Side-chain swaps in a minibinder against RNA polymerase subunit sigma

The target is a protein from Bacillales identified as RNA polymerase subunit sigma, and its sequence here may cover only one domain: MSIAVEVLKSNYEGKEGSFIYSLHEECKFNKSAFWDYYNSIVDLTNETLLQDSLDQELSLMLSTTYVFIMRSLLWHFHPKDMYKVKGVPKNKLNLYIERLEIAYLGYFKGEVFKEELHDENLINPKYK

The site considered spans helices and loops and mixes charged side chains with nonpolar ones. The binder has 86 residues and starts as: MSELEKAKEKAREFIAQSQDPDSAVYQAFFRPEGSPAPSPPLEPEQAEELLKKIDEAESLEELYALLEEYKKEHPGLMSSLLAALE

This is the structural model for those sequences.
Amino acid sequence: MSIAVEVLKSNYEGKEGSFIYSLHEECKFNKSAFWDYYNSIVDLTNETLLQDSLDQELSLMLSTTYVFIMRSLLWHFHPKDMYKVKGVPKNKLNLYIERLEIAYLGYFKGEVFKEELHDENLINPKYK
Amino acid sequence: MSELEKAKEKAREFIAQSQDPDSAVYQAFFRPEGSPAPSPPLEPEQAEELLKKIDEAESLEELYALLEEYKKEHPGLMSSLLAALE
């Protein structure tokens, strides 16, 4: 089991230290955990580039966690609901969402978007 | 209205939403049966008890201390409430 799969599974299961745990149990946008989750998607895509098909179970884990993240952000901004997440980026949230969307869709396309082509206003700490 | 009364009203509304299946507060803390997530929901009796204690708080310090106490067993829900009060 690759490290990327372990991180994805940890998020799917909501284990402590995962981004999903941060959102669900701490109601906090943990940036470090975000990047661990993001990097696991990119790494998984790199590990599966040459495969004829994608593992249905891994695809379910990825889709489930991605949908949960987007629902949490939607709920946070819902004008009639009091659900709130602490630390949601105020000025760069669109860049975080764009990164996550590109990585998510990239997994299903078998495509890795080059780090240097991302908006320079949000830098992945892995490449500092 | 005092800061304490404003905070109490927000807390009461949040707790009411936590008991309403149509709210995002309720839905955000729902996990499928068999989920490994440790955080239980507030049962109706627990929510009623918390509302009584909120009414009895005499200061912001007492109110926040109460919410932090409930956070021990309901970390996600109470963390969201504390974030909403800010």
């Amino acid at each position: 089991m690759s490290i990327a799969v372990e991180v994805l599974k940890s998020n799917y299961e909501g284990k402590e230290g995962s981004f999903i745990y941060s959102l669900h149990e701490e109601c906090k946008f943990n940036k470090s955990a975000f990047w661990d989750y993001y990097n696991s998607i990119v790494d998984l895509t790199n590990e599966t580039l040459l495969q004829d098909s994608l593992d249905q179970e891994l695809s379910l884990m990825l889709s489930t966690t991605y949908v949960f993240i987007m629902r949490s952000l939607l709920w946070h901004f819902h004008p009639k609901d009091m659900y709130k997440v602490k630390g949601v980026p105020k000025n760069k949230l669109n860049l975080y969402i764009e990164r996550l969307e590109i990585a998510y869709l990239g997994y299903f396309k078998g495509e890795v978007f080059k780090e240097e082509l991302h908006d320079e206003n949000l830098i992945n700490p892995k490449y500092k | 209205m005092s800061e304490l009364e404003k905070a109490k009203e927000k807390a009461r509304e949040f707790i009411a939403q936590s008991q309403d299946p149509d709210s995002a507060v309720y839905q955000a803390f729902f996990r499928p049966e068999g989920s490994p997530a440790p955080s239980p929901p507030l049962e109706p009796e627990q929510a009623e008890e918390l509302l009584k204690k909120i009414d009895e708080a005499e200061s912001l310090e007492e109110l926040y201390a109460l919410l932090e106490e409930y956070k021990k067993e309901h970390p996600g829900l109470m963390s969201s409430l504390l974030a909403a009060l800010e």

Nothing here is measured in a laboratory; every structure and every effect is a computed prediction. Swaps always refer to the binder, and each variant is made from and compared with the current lead, the best design so far. Initially this is the starting design, which cannot be placed reliably on the target.

With V25→M in helix 2, predicted affinity falls. Methionine is longer and more flexible than valine, but neither design docks convincingly, so contacts cannot explain the loss.

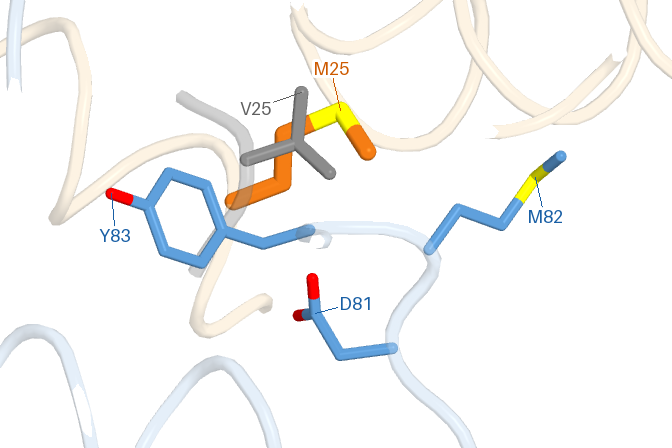
V25→M is shown with target D81, M82 and Y83, with the old side chain gray, the new one orange and target residues blue. In every panel, a dashed line is a polar contact in that particular model; a bond that most other predictions lack is treated as absent in the text.

K10→E/R31→E leaves computed binding about level. Positive charges in helix 1 and a loop become negative, the binder's placement stays uncertain, and the swaps are not kept.

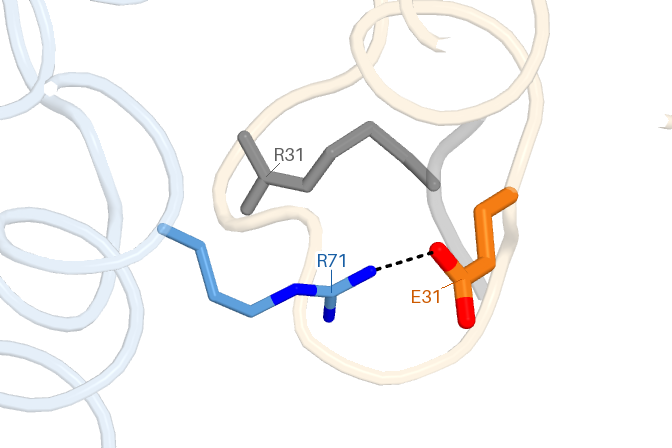
R31→E is shown with target R71, the old binder overlaid on the new pose.

After the loop swap S39→R, computed binding goes down. A small hydroxyl side chain gives way to a long cationic one, with no dependable pose to show why that hurts.

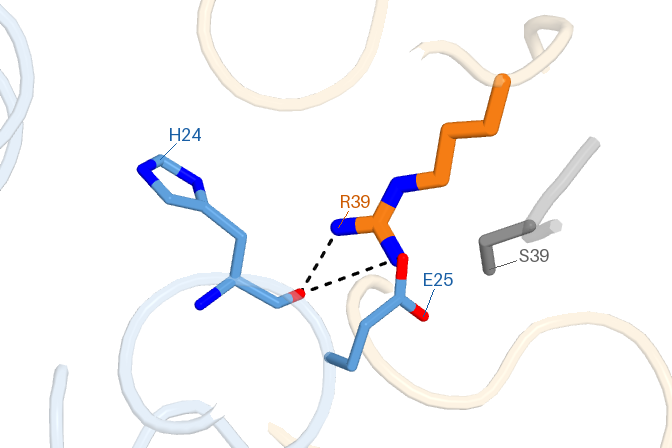
S39→R is shown with target H24 and E25, the old binder overlaid on the new pose.

For V25→A/Q27→F/S80→R, in helices 2 and 5, predicted affinity falls. Docking remains unresolved and no single swap can be blamed, so the starting design is still the current lead.

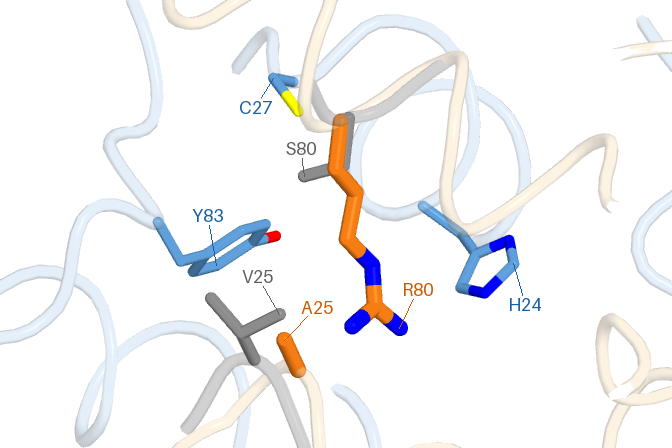
S80→R and V25→A are shown with target H24, C27 and Y83, the old binder overlaid on the new pose.

The next variant carries the loop swaps R31→Q/P38→F, and predicted affinity rises. The binder now takes a defined position, with F38 resting against target G14, H24 and E25, while Q31 only grazes target H24. The aromatic ring plausibly supplies an anchor that proline could not, although the two swaps are not separated here. This becomes the current lead.

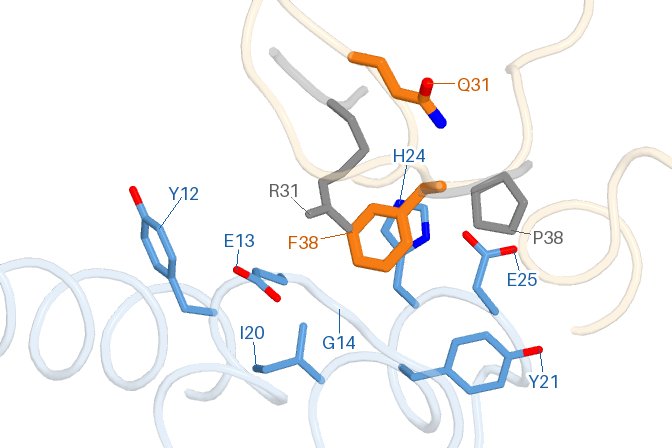
P38→F and R31→Q are shown with target residues including G14, I20, H24 and E25.

K10→R/A24→S makes little difference to predicted affinity. In helix 1, R10 lies against target M82, which lysine only brushed. In helix 2, S24 keeps alanine's contacts with target W75 and D81 and adds a side-chain hydrogen bond to D81. The extra contacts bring no clear benefit, and neither swap is retained.

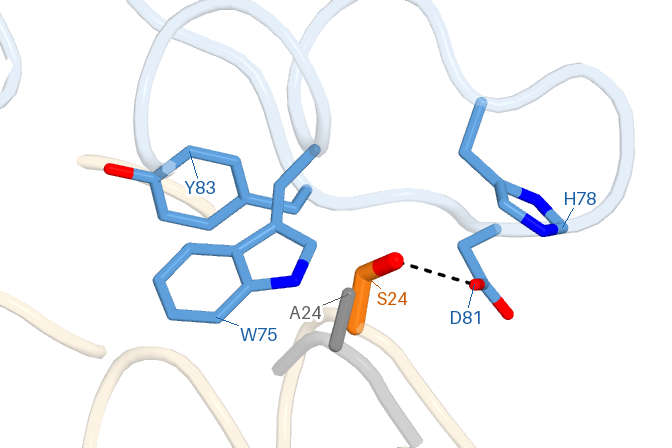
A24→S is shown with target W75, H78, D81 and Y83.

With A24→R/S79→P, computed binding goes down sharply. A24 had fitted against target W75 and D81, and S79 against target E26, but the variant has no reliable placement. Arginine may suit the aromatic surface poorly, and proline may distort helix 5; either could be responsible.

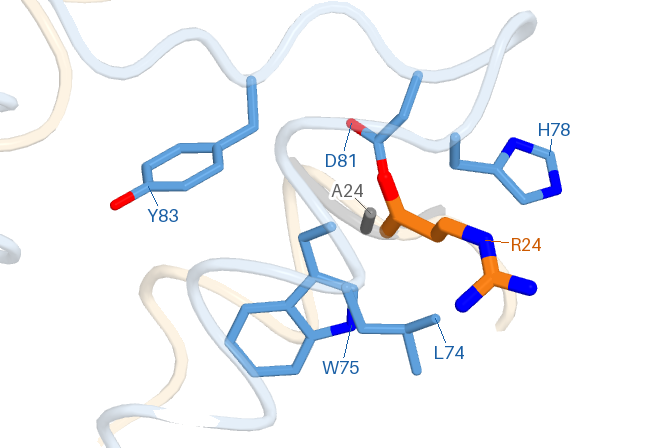
A24→R is shown with target L74, W75, H78, D81 and Y83.

V25→T leaves predicted affinity essentially unchanged. Valine's packing against target Y83 gives way to hydrogen bonds with target D81 and the Y83 backbone, and binder Q17 gains contact with D81. Polar bonding seems to substitute for nonpolar contact at similar side-chain size. The current lead keeps valine.

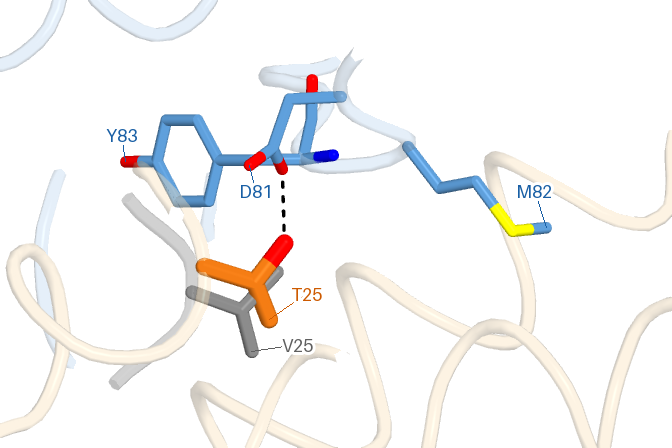
V25→T is shown with target D81, M82 and Y83.

Under F38→S/S39→D/A84→D, predicted affinity falls steeply, and the pose becomes uncertain. The ring at 38 is removed, and an acid replaces S39, which had hydrogen-bonded to target E25 and so sat where a negative charge could be repelled. A84 had only light contact with target M82 and K84. The share due to each swap is unknown.

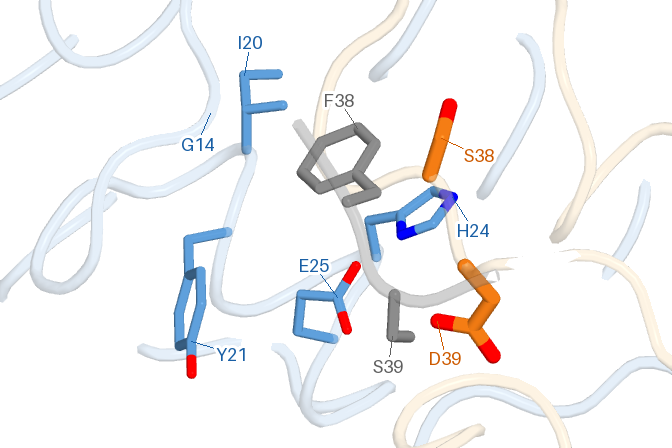
F38→S and S39→D are shown with target G14, I20, Y21, H24 and E25, the variant overlaid on the earlier pose.

When the swaps are A84→Y/E86→D, computed binding goes down, and the binder no longer docks clearly. Tyrosine may be too bulky for the spot in helix 5 beside target M82 and K84. The shorter aspartate might also miss the salt bridge that the terminal E86 made with target K86.

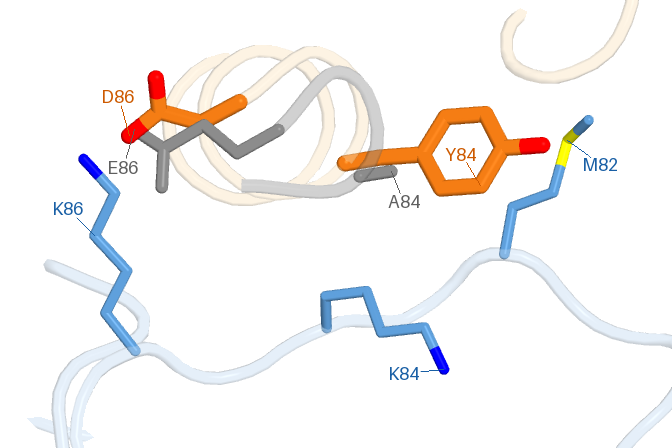
A84→Y and E86→D are shown with target M82, K84 and K86.

With F14→I alone, predicted affinity falls. F14 in helix 1 had leaned on target M82, and the isoleucine variant lacks a trustworthy pose. Aromatic rings pair well with methionine, and the shorter, branched side chain probably cannot reproduce that contact.

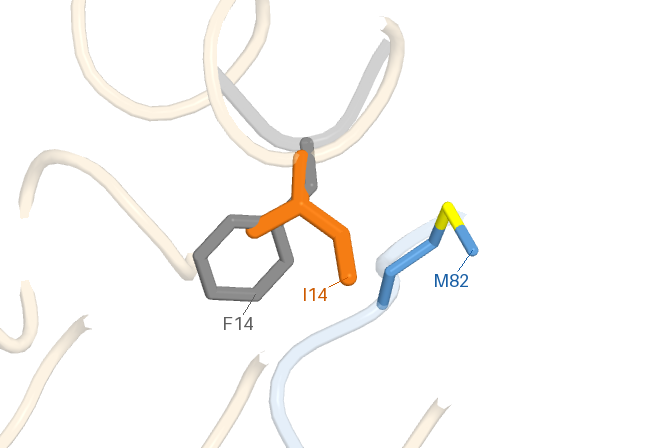
F14→I is shown with target M82.

For F38→S/S80→N, computed binding goes down and placement is again doubtful. Besides removing the ring, this variant alters S80 in helix 5, which touched target C27 and hydrogen-bonded to the backbone of target K84. The effect of asparagine cannot be separated from the loss of phenylalanine.

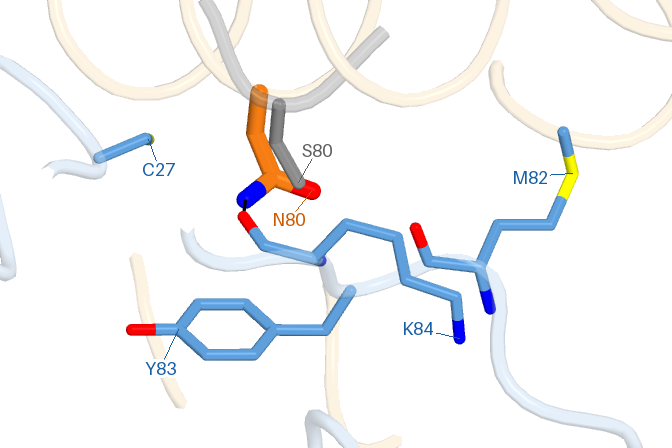
S80→N is shown with target C27, M82, Y83 and K84.

A24→K/F38→Y/G76→T makes predicted affinity fall a long way, leaving no credible pose. Lysine brings a long, charged chain to the position beside target W75, and tyrosine adds a hydroxyl to the loop's ring. Threonine adds bulk in helix 5, where G76 made a backbone-to-backbone hydrogen bond with target E25. Any of these could contribute.

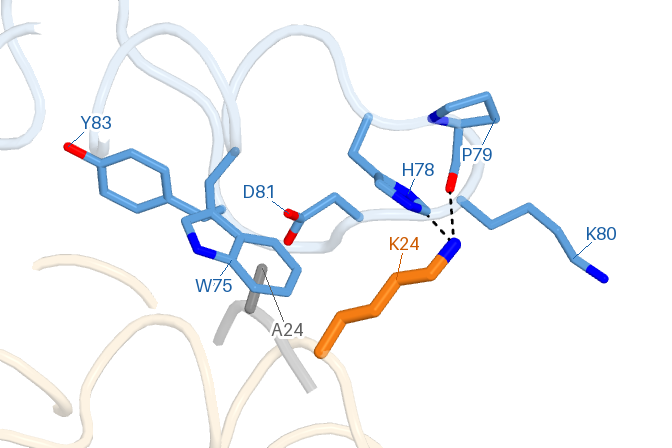
A24→K is shown with target residues including W75, H78, D81 and Y83.

After K10→Q/E86→R, computed binding holds about steady. Q10 skims target M82 much as lysine did, while R86 loses the salt bridge to target K86 and finds no lasting partner. That bridge therefore appears dispensable, which points more toward A84→Y as the cause of the earlier A84→Y/E86→D loss. The current lead is unchanged.

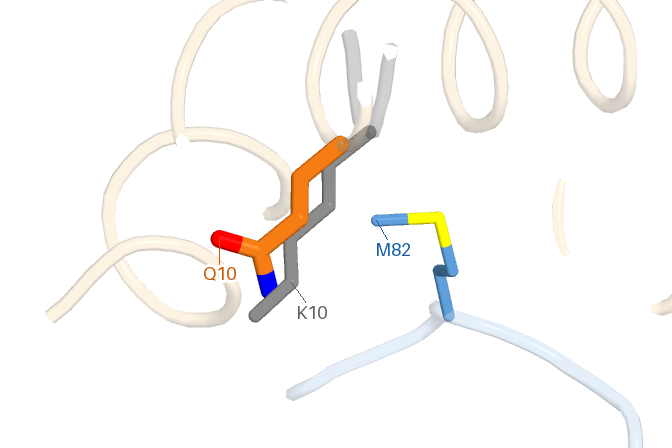
K10→Q is shown with target M82.

With the loop swap A37→N, predicted affinity rises. Alanine had no persistent target contact, whereas asparagine hydrogen-bonds to the backbone of target E13 and lies against target K15. Binder S35 also bonds to that backbone, although binder P36 loses its contact with target E13. Next door, F38 now reaches target I20 and F68, suggesting that the polar tether seats the ring against more nonpolar surface. The swap is carried forward.

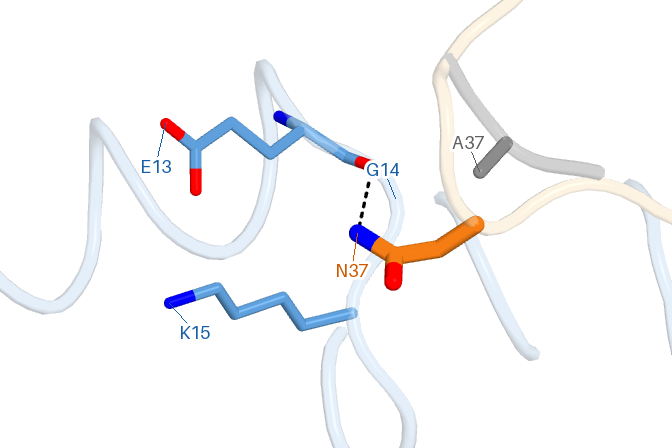
A37→N is shown with target E13, G14 and K15.

On adding A83→N in helix 5, computed binding goes up. Alanine simply touched target K86. Asparagine keeps that contact, adds one with target K84, and hydrogen-bonds to the backbones of target C27 and K84. Its amide can both donate and accept hydrogen bonds, which likely suits it to bridging two target loops. This variant becomes the current lead.

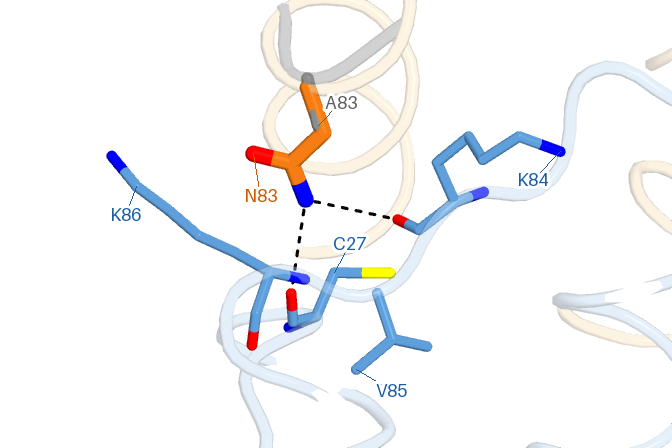
A83→N is shown with target C27, K84, V85 and K86.

When F38→S is made by itself, predicted affinity falls sharply. Phenylalanine had pressed against target I20, H24, E25 and F68, while serine hardly reaches H24 and E25. Binder S35 also loses its bond to target E13, and a new contact between binder V25 and target M82 does not compensate. This isolates F38 as a major contributor.

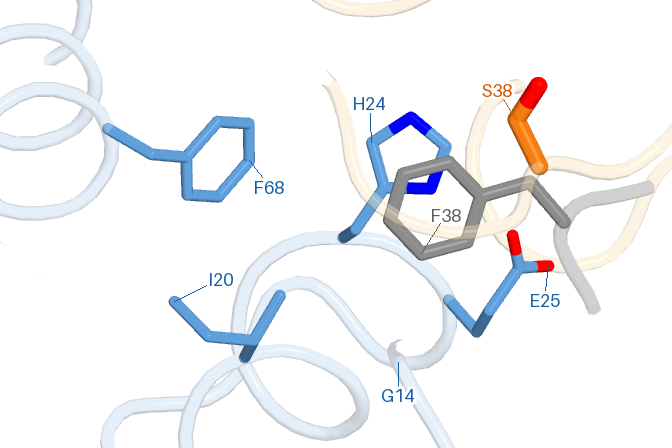
F38→S is shown with target G14, I20, H24, E25 and F68.

With F29→Y/F38→I, computed binding goes down. Y29 in helix 2 keeps the contacts with target H24 and Y83 and adds a hydrogen bond to the H24 backbone. Of the ring's former partners, however, I38 retains only target H24. Binder Q27 also parts from target W75, and binder S35 loses its bond to target E13. Hydrophobicity alone seems insufficient at 38, though Y29 may share the blame.

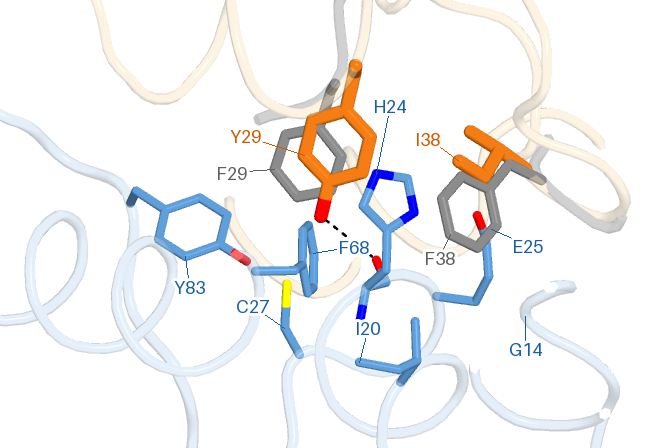
F38→I and F29→Y are shown with target residues including I20, H24, F68 and Y83.

For A24→I/S79→N/L82→F, predicted affinity rises. I24 keeps alanine's contacts with target W75 and D81, including the hydrogen bond from its own backbone, and extends to target H78 and Y83. In helix 5, where serine made only glancing contact, N79 bonds to the backbone of target E25 and rests on target E26 and C27. F82, like the leucine it replaces, has no consistent target contact.

Elsewhere, binder V25 gains contact with target M82, binder G76 loses its bond to target E25, and binder S80 lets go of target C27 and K84. Fuller packing at 24 and the new amide at 79 plausibly outweigh these losses, but neither is tested alone. All three swaps are kept.

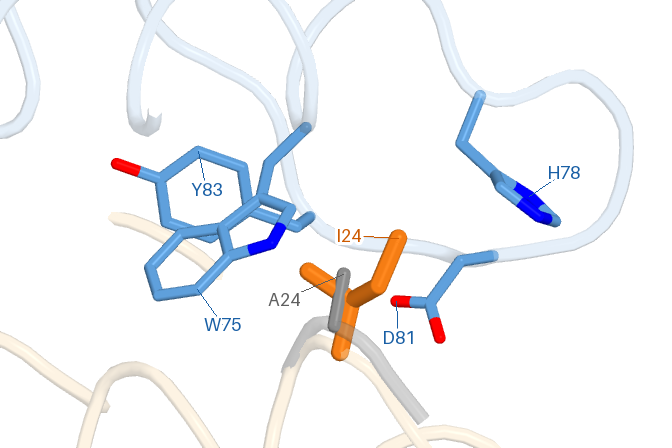
A24→I is shown with target W75, H78, D81 and Y83.

This variant is the best overall, with a confidently modelled interface and far higher predicted affinity than the start. It carries A24→I/R31→Q/A37→N/P38→F/S79→N/L82→F/A83→N, and its sequence is: MSELEKAKEKAREFIAQSQDPDSIVYQAFFQPEGSPNFSPPLEPEQAEELLKKIDEAESLEELYALLEEYKKEHPGLMNSLFNALE

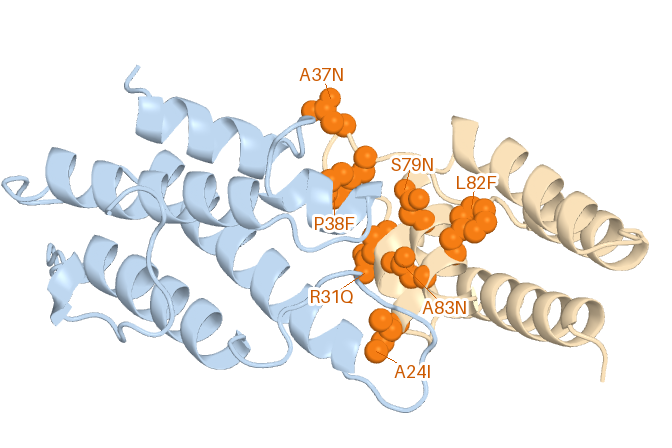
The whole final complex is shown with the target pale blue, the binder pale orange and side chains that differ from the start as orange spheres.

Against this target, the predictions most clearly favor phenylalanine at binder position 38, reaching target I20, H24, E25 and F68, with binder S39 alongside bonding to E25. They also favor asparagine where target backbone is within reach: at 83, at 37, and possibly at 79. The contacts of N37 help when it is introduced but are not evident in the final model.

Nonpolar packing carries much of the rest. Binder F14 meets target M82, while binder I24, V25, A28 and F29 together cover target H24, W75 and Y83. Position 24 accepts alanine or serine and holds isoleucine in the best design, and position 25 tolerates threonine. Variants that add a hydrogen bond to target D81 or remove the salt bridge to target K86 change computed binding little.

The predictions disfavor serine at 38 and isoleucine at 14, as well as methionine at 25 and arginine at 39 in the starting design. With less certainty, because these swaps come in combinations, they also argue against isoleucine or tyrosine at 38, long cationic side chains at 24, an acid at 39, proline at 79 and a bulky ring at 84.